Designing a nanobody against an Inquilinus DUF3828 protein

Our starting design is a nanobody that sits against a DUF3828 domain-containing protein from Inquilinus, using all three CDR loops and some framework. Every structure and binding effect here, however plausible, is computed rather than measured.

Target: MRRLLPALLLAAGIGAAAPAEAAAPACPSTDIDAFLKAFIDDVAVQRAFTAQPLHDQYVDATADPEPRPVTQMLSEPALTFPVIPTRNERATLGLEQTWLERGDQRAVLRLAKPDTDLQLTYVFRKQGCWQLVERQDDSL

Starting nanobody: QLQLVESGGGLVQAGGSMRLSCAASGSISKLVIGWHRQAPGKQRELVAAISGEGTDYDDSVKGRFTISRDNTKNTVYLQMNSLKVEDTAVYYCARYLVGLGSGGYWGQGTQVTVSS

Structure prediction before any mutation:
């Protein structure tokens, strides 16, 4: 009784190289001032360190009977970048920066044009690195 | 939701003038409204802004462009003088925050083409 030996075919699979997407940027700093500087200047940093969904609030100045806040939760593609005024836009609008809060775990940035109703608020929370978690436009 | 609709674009020769209009569906008297532009393959940029307190301009358009509004018509205008080929873009009006990815919407815009 002849036993047929099964031919064992060893398929050497070369695994496809993992796609090399541009690596998410490392935390620029745990110091809020250094973090903010990098965050303003680099959309890749903004994308990596903005919560999605982002808590976004603005004023509906046309609401009846009076202006009222509107809240939304934004993720890409509805969330677009830059999420914060560029250096050129800050210069064009004459925006001044003020820290309303500056703690170890939470920082609240105000960008405002003096003597006007143009006011923007950015809330950062620290979870290992700083992250933008809330944005408010208080302008009318 | 406030609606903002751009109009008044077209073809103009370099050195020419054009006026864009931004019609609002409601009161704009207290709003910060910006004109933005986007050339093909470029990011949208703020060109001019108007608030209750005054007007602001990007350096590239100072002395050539004027933003104004008529609160009785709920309309914002952009008067563009001494147009250059590099002013060629789609022009959008929006509440300022839309340019930052905030909770507004971009309209279709109005095309401005400056020929040499």
């Amino acid at each position: 009784m002849r036993r047929l030996l099964p031919a064992l075919l060893l398929a050497a699979g070369i695994g496809a190289a993992a796609p090399a997407e541009a690596a998410a940027p490392a935390c620029p700093s745990t110091d809020i001032d250094a973090f903010l500087k990098a965050f303003i200047d680099d959309v890749a940093v903004q994308r990596a360190f903005t919560a999605q969904p982002l808590h976004d609030q603005y004023v509906d100045a046309t609401a009846d009977p009076e202006p009222r806040p509107v809240t939304q939760m934004l993720s890409e593609p509805a969330l677009t970048f830059p999420v914060i005024p560029t250096r050129n836009e800050r210069a064009t609008l004459g925006l001044e920066q003020t820290w309303l809060e500056r703690g170890d775990q939470r920082a609240v940035l105000r960008l405002a044009k003096p003597d006007t109703d143009l006011q923007l608020t950015y809330v950062f929370r620290k979870q290992g690195c700083w992250q933008l978690v809330e944005r408010q436009d208080d302008s009318l | 939701q406030l609606q903002l609709v751009e109009s008044g674009g077209g073809l103009v020769q370099a050195g020419g003038s054009m006026r864009l209009s931004c019609a609002a569906s409601g009161s704009i008297s207290k709003l910060v409204i910006g004109w933005h532009r986007q050339a093909p393959g470029k990011q949208r940029e703020l060109v001019a802004a108007i608030s209750g307190e005054g007007t602001d301009y990007d350096d590239s358009v100072k002395g050539r462009f004027t933003i104004s509004r008529d609160n009785t018509k709920n309309t914002v205008y952009l008067q563009m003088n001494s147009l250059k080929v590099e002013d060629t873009a789609v022009y959008y009006c929006a509440r300022y925050l839309v340019g930052l990815g905030s909770g507004g919407y971009w309209g279709q815009g109005t095309q401005v083409t400056v020929s040499s």

Numbering runs sequentially along each chain, with no antibody scheme. CDR1 rests on target L118 and L140, while CDR2 reaches target N88, L93, K113 and T116. Framework L46 lies on the target helix bearing E89 and L93, and CDR3 extends over target P85, L120, R135 and D137. Below, mutated residues are always the binder's, and the partners they touch are the target's.

1. Problem: V32 in CDR1 rests against L118, and the backbone of G101 in CDR3 hydrogen-bonds to R135. Would V to I at position 32 and G to Q at position 101 make the binder better?

Solution: Probably, yes, by prediction, and both mutations carry forward. I32 stays on L118, while Q101 lies against T80 and hydrogen-bonds to it. The pose shifts: binder V98 replaces L97 on target L120, and binder L46 gains a backbone bond to target N88, though CDR3 releases target P85 and S139. Fuller packing may help, but neither mutation can take sole credit.

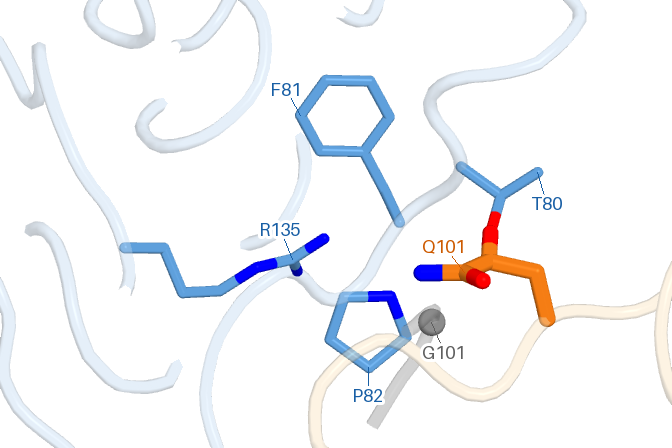
G to Q at position 101 near target T80 and R135, with the old side chain gray, the new one orange and target residues blue. In every panel, a dashed line is a polar contact in that particular model; the text counts only contacts that most of the models share.

2. Problem: L31 in CDR1 grazes A61 and L140, and Q101 bonds to T80. Would L to D at position 31 and Q to G at position 101 make binding worse or better?

Solution: Worse, the prediction says. D31 finds no lasting partner, G101 only brushes the surface, and the pose shifts, taking binder V98 off target L120. Lost contacts, or a charge beside nonpolar residues, may be responsible.

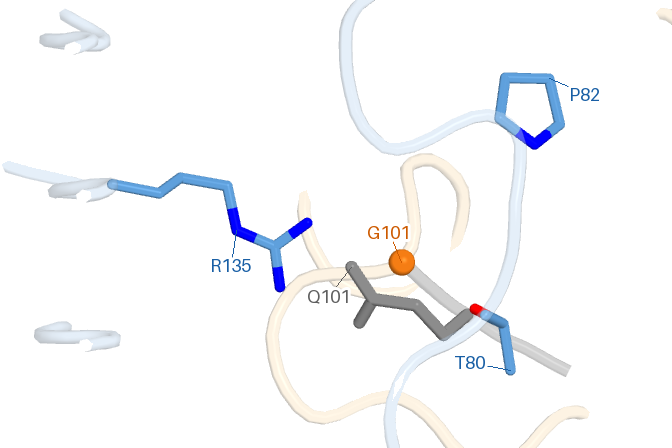
Q to G at position 101, with target T80, P82 and R135.

3. Problem: L31 grazes A61 and L140, and D56 in CDR2 forms a salt bridge with K113. In CDR3, R95 bonds to the V59 backbone and S102 brushes T80. Is affinity enhanced by L to F at position 31, D to N at 56, R to M at 95 and S to I at 102?

Solution: No, predicted affinity is greatly diminished, and no reliable pose emerges. Neutralizing two charged contact residues is a plausible cause, though four mutations obscure the blame.

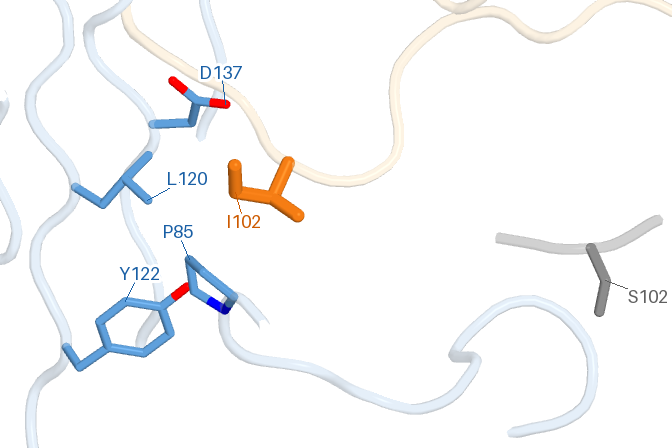
S to I at position 102, laid onto the earlier pose, with target P85, L120, Y122 and D137.

4. Problem: R95 bonds to the V59 backbone, and nearby L97 just reaches D137. What happens to affinity with R to L at position 95 and L to I at position 97?

Solution: Computed affinity falls. I97 settles against D137, but L95 holds nothing steadily. Leucine's side chain cannot donate a hydrogen bond, and the added packing apparently fails to compensate.

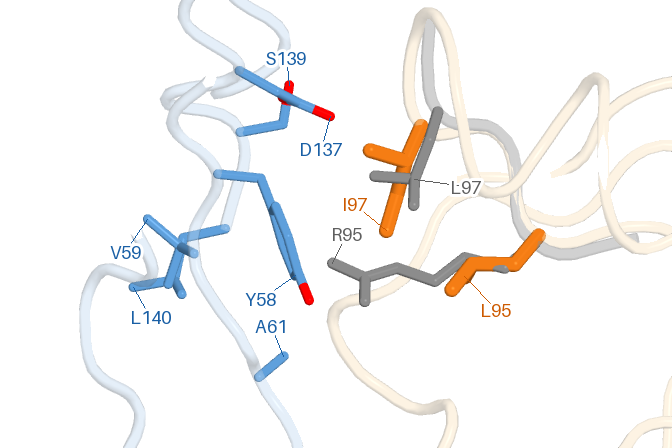
R to L at position 95 and L to I at 97, with target V59 and D137.

5. Problem: Y57 in CDR2 skims T92, and Y105 in CDR3 has no stable partner. Do Y to R at position 57 and Y to W at position 105 damage the interface?

Solution: Yes, binding is expected to suffer badly, and the binder cannot be placed with confidence. Such sparse original contacts do not explain the loss.

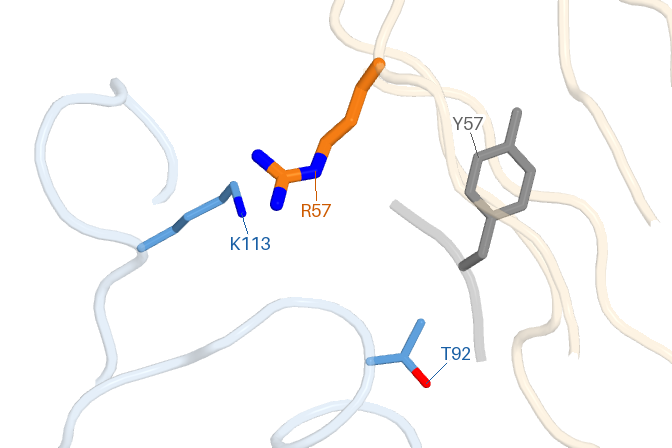
Y to R at position 57, laid onto the earlier pose, with target T92 and K113.

6. Problem: D56 pairs with K113, and Q101 bonds to T80. Is binding impaired by D to N at position 56 and Q to G at position 101?

Solution: Yes, modelled binding is severely impaired, and the pose is uncertain. Round 2 includes the same glycine with less harm, so suspicion falls on N56, which keeps aspartate's shape but lacks its charge.

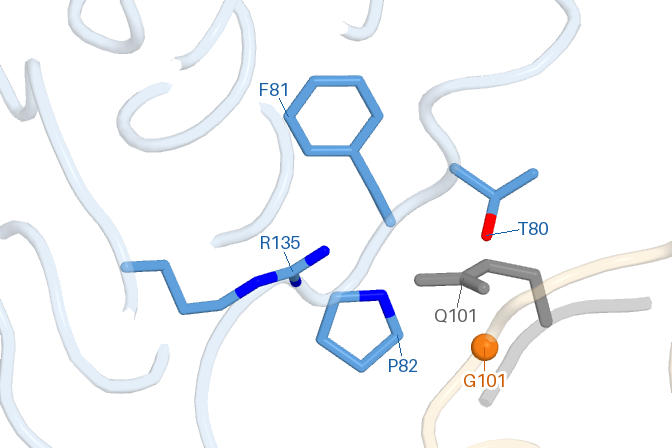
Q to G at position 101, laid onto the earlier pose, with target T80 and R135.

7. Problem: K30 in CDR1 brushes L140, I32 rests on L118, D56 pairs with K113, and R95 bonds to V59. Would K to R at position 30, I to V at 32, D to R at 56 and R to P at 95 improve the binder?

Solution: Probably not; it looks far worse in the prediction, with no trustworthy pose. R56 may repel target K113, and proline may distort CDR3, but neither is tested alone.

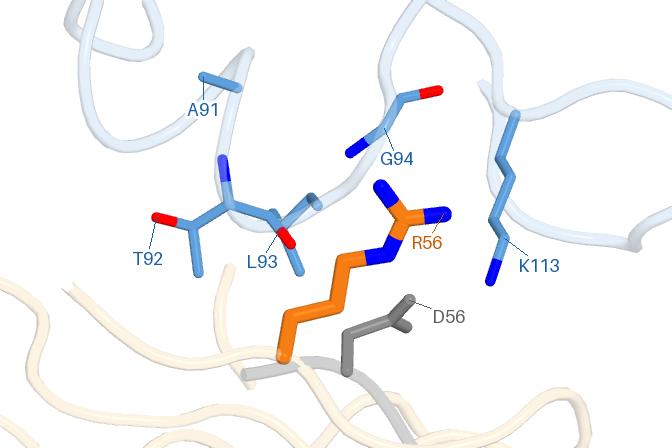
D to R at position 56, with target L93 and K113.

8. Problem: In CDR3, G99 skims T80 and R135, L100 lacks a steady partner, Q101 bonds to T80, and S102 grazes it. Would G to S at position 99, L to K at 100, Q to G at 101 and S to P at 102 make binding worse or better?

Solution: Better, as computed, and this becomes the best design so far. S99 hydrogen-bonds to the target's own D56 and, through its backbone, to D137. K100 lightly touches T80, as G101 and P102 do Q72. The new bonds, perhaps with stiffening from proline, may outweigh the loss of glutamine's bond.

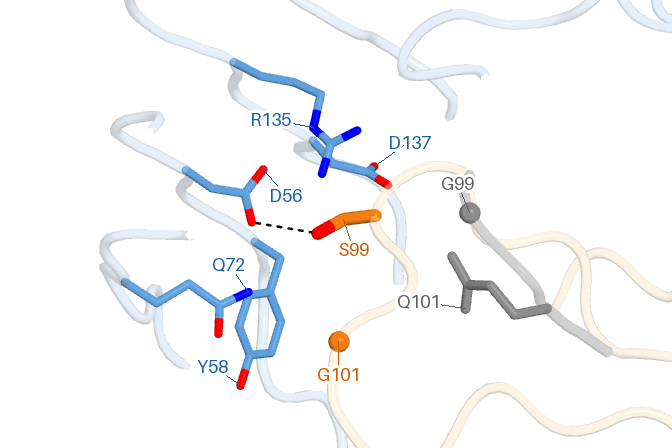
G to S at position 99 and Q to G at 101, with target D56, Q72 and D137.

9. Problem: R95 now bonds to the L140 backbone, V98 nestles against P85 and L120, Y57 skims T92, and G101 brushes Q72. Is affinity enhanced by Y to K at position 57, R to I at 95, V to F at 98 and G to A at 101?

Solution: No, expected affinity is sharply diminished, and no convincing pose appears. Crowding at 98 or losing the tyrosine or arginine could each contribute.

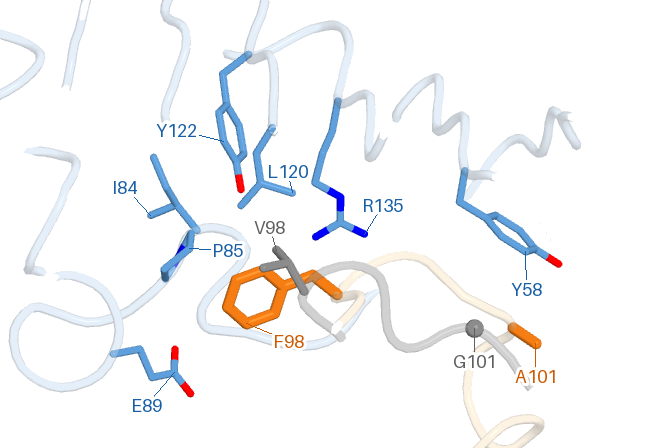
V to F at position 98 and G to A at 101, with target P85, L120 and R135.

10. Problem: L31 leans on L140, whose backbone bonds to binder R95. What happens to affinity with L to V at position 31 and R to G at position 95?

Solution: Predicted affinity falls. V31 scarcely reaches L140, G95 has no lasting contact, and binder S99 loses target D56. CDR3 gains contacts with target L93 and S139, but these seemingly cannot offset the looser hold on L140.

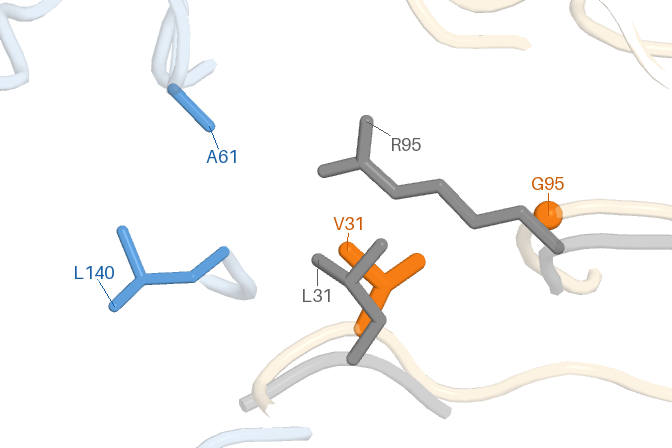
L to V at position 31 and R to G at 95, with target A61 and L140.

11. Problem: Binder D56 touches L93 and pairs with K113, while V98 sits on P85 and L120. Do D to V at position 56 and V to Y at position 98 damage the interface?

Solution: Yes, modelled binding suffers greatly, leaving the pose unresolved. Valine cannot form the salt bridge, and tyrosine may be too bulky for its site.

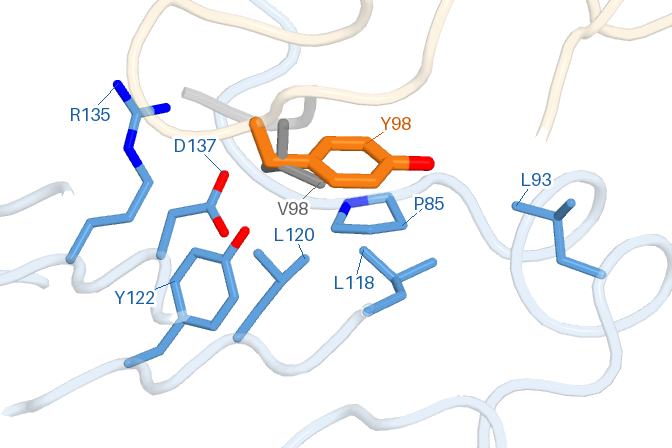
V to Y at position 98, with target P85, L120 and Y122.

12. Problem: V98 sits on P85 and L120, and P102 grazes Q72. Is binding impaired by V to W at position 98 and P to S at position 102?

Solution: Yes, heavily, according to the prediction. W98 keeps both partners and adds V83, I84 and a backbone bond to D137, yet S102 holds nothing and binder S99 loses target D56. The large ring or the missing proline may unsettle the loop despite the extra contacts.

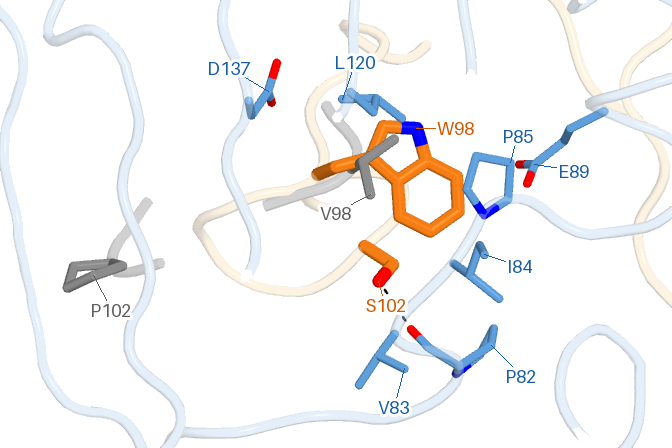
V to W at position 98 and P to S at 102, with target V83, I84, P85 and L120.

13. Problem: R95 holds the L140 backbone, and V98 covers P85 and L120. Would R to V at position 95 and V to N at position 98 make the binder better?

Solution: Probably not; computed binding looks far worse. The pose moves, V95 has no steady partner, and N98 makes only a backbone bond to D137. A polar amide probably suits this nonpolar patch poorly, compounding the loss of arginine.

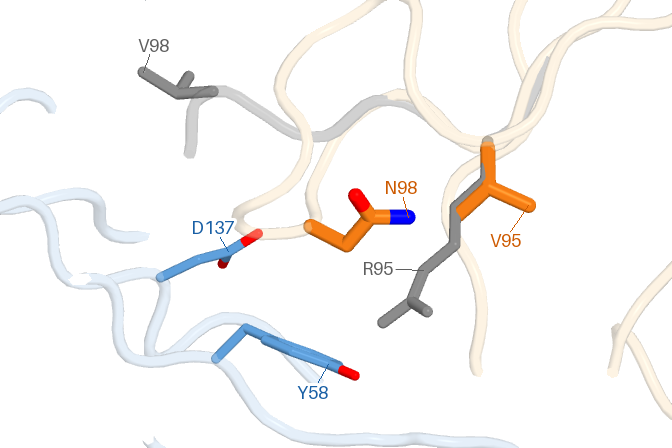
R to V at position 95 and V to N at 98, with target Y58 and D137.

14. Problem: In CDR2, Y57 skims T92 and D58 hydrogen-bonds to N88. Would Y to L at position 57 and D to I at position 58 make binding worse or better?

Solution: Much worse, by prediction. I58 rests on T92 in place of bonding to N88, and L57 loses steady contact. Every round replacing Y57 fares very badly, hinting that it supports the loop, although it never changes alone.

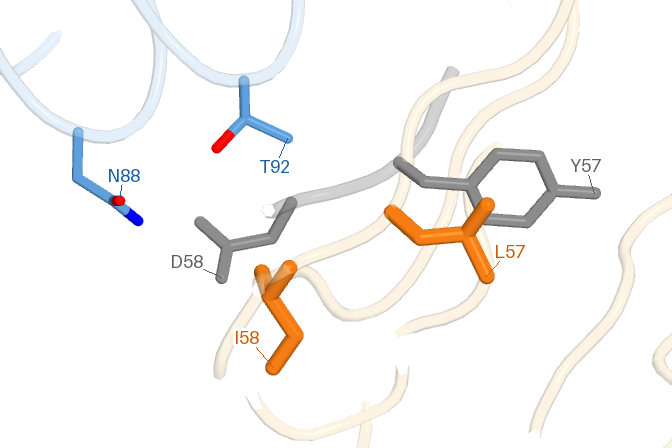
Y to L at position 57 and D to I at 58, with target N88 and T92.

15. Problem: D58 bonds to N88, and S99 to target D56 and D137. Do D to F at position 58 and S to N at position 99 enhance affinity over the best design so far?

Solution: Yes, predicted affinity is enhanced, and both mutations stay. F58 lies on T92. N99 rests against L74 and hydrogen-bonds to T80, R135 and the backbones of A78 and T80. Binder K100 gains a salt bridge with target E89, and binder L46 a backbone bond to target T92. This network plausibly outweighs binder E53 nearing the like-charged target D117, though the two mutations' contributions cannot be separated.

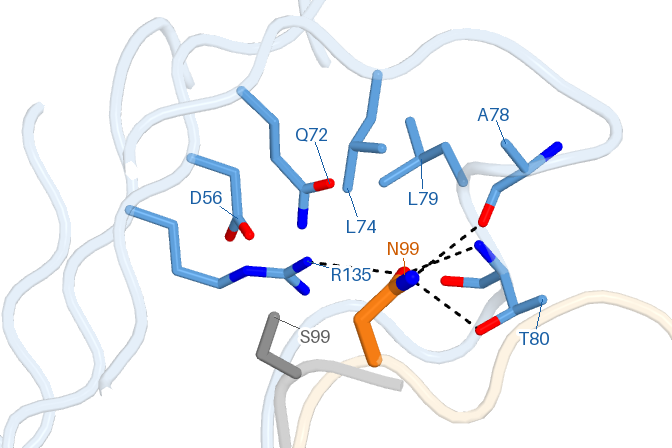
S to N at position 99, with target L74, A78, T80 and R135.

Round 15 gives the best design overall, predicted to be far better than the start. It carries I32, F58, N99, K100 and P102, with position 101 back to glycine.

Final nanobody: QLQLVESGGGLVQAGGSMRLSCAASGSISKLIIGWHRQAPGKQRELVAAISGEGTDYFDSVKGRFTISRDNTKNTVYLQMNSLKVEDTAVYYCARYLVNKGPGGYWGQGTQVTVSS

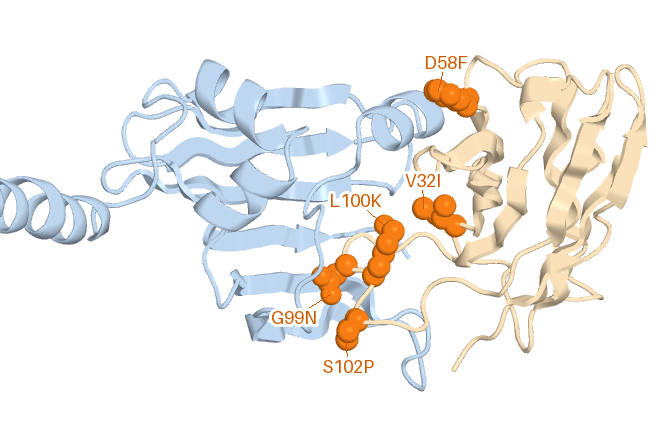
The final complex, with the target pale blue, the binder pale orange and side chains that differ from the start as orange spheres.

What does this target want? The predictions favor an acidic side chain at binder position 56 facing target K113, a compact nonpolar one at 98 against target L120, and an amide at 99 bonding around target T80 and R135. They also favor a combination of hydrophobic I32 on target L118, binder L46, F58 and Y96 along the target helix bearing T92 and L93, positive K100 beside target E89, and P102 against target P77 and A78.

They disfavor removing the charge at binder position 56, placing aromatic or polar residues at 98, and replacing Y57 or R95, even though neither makes a firm contact in the final complex. Because the mutations always come in groups, each of these preferences remains an inference.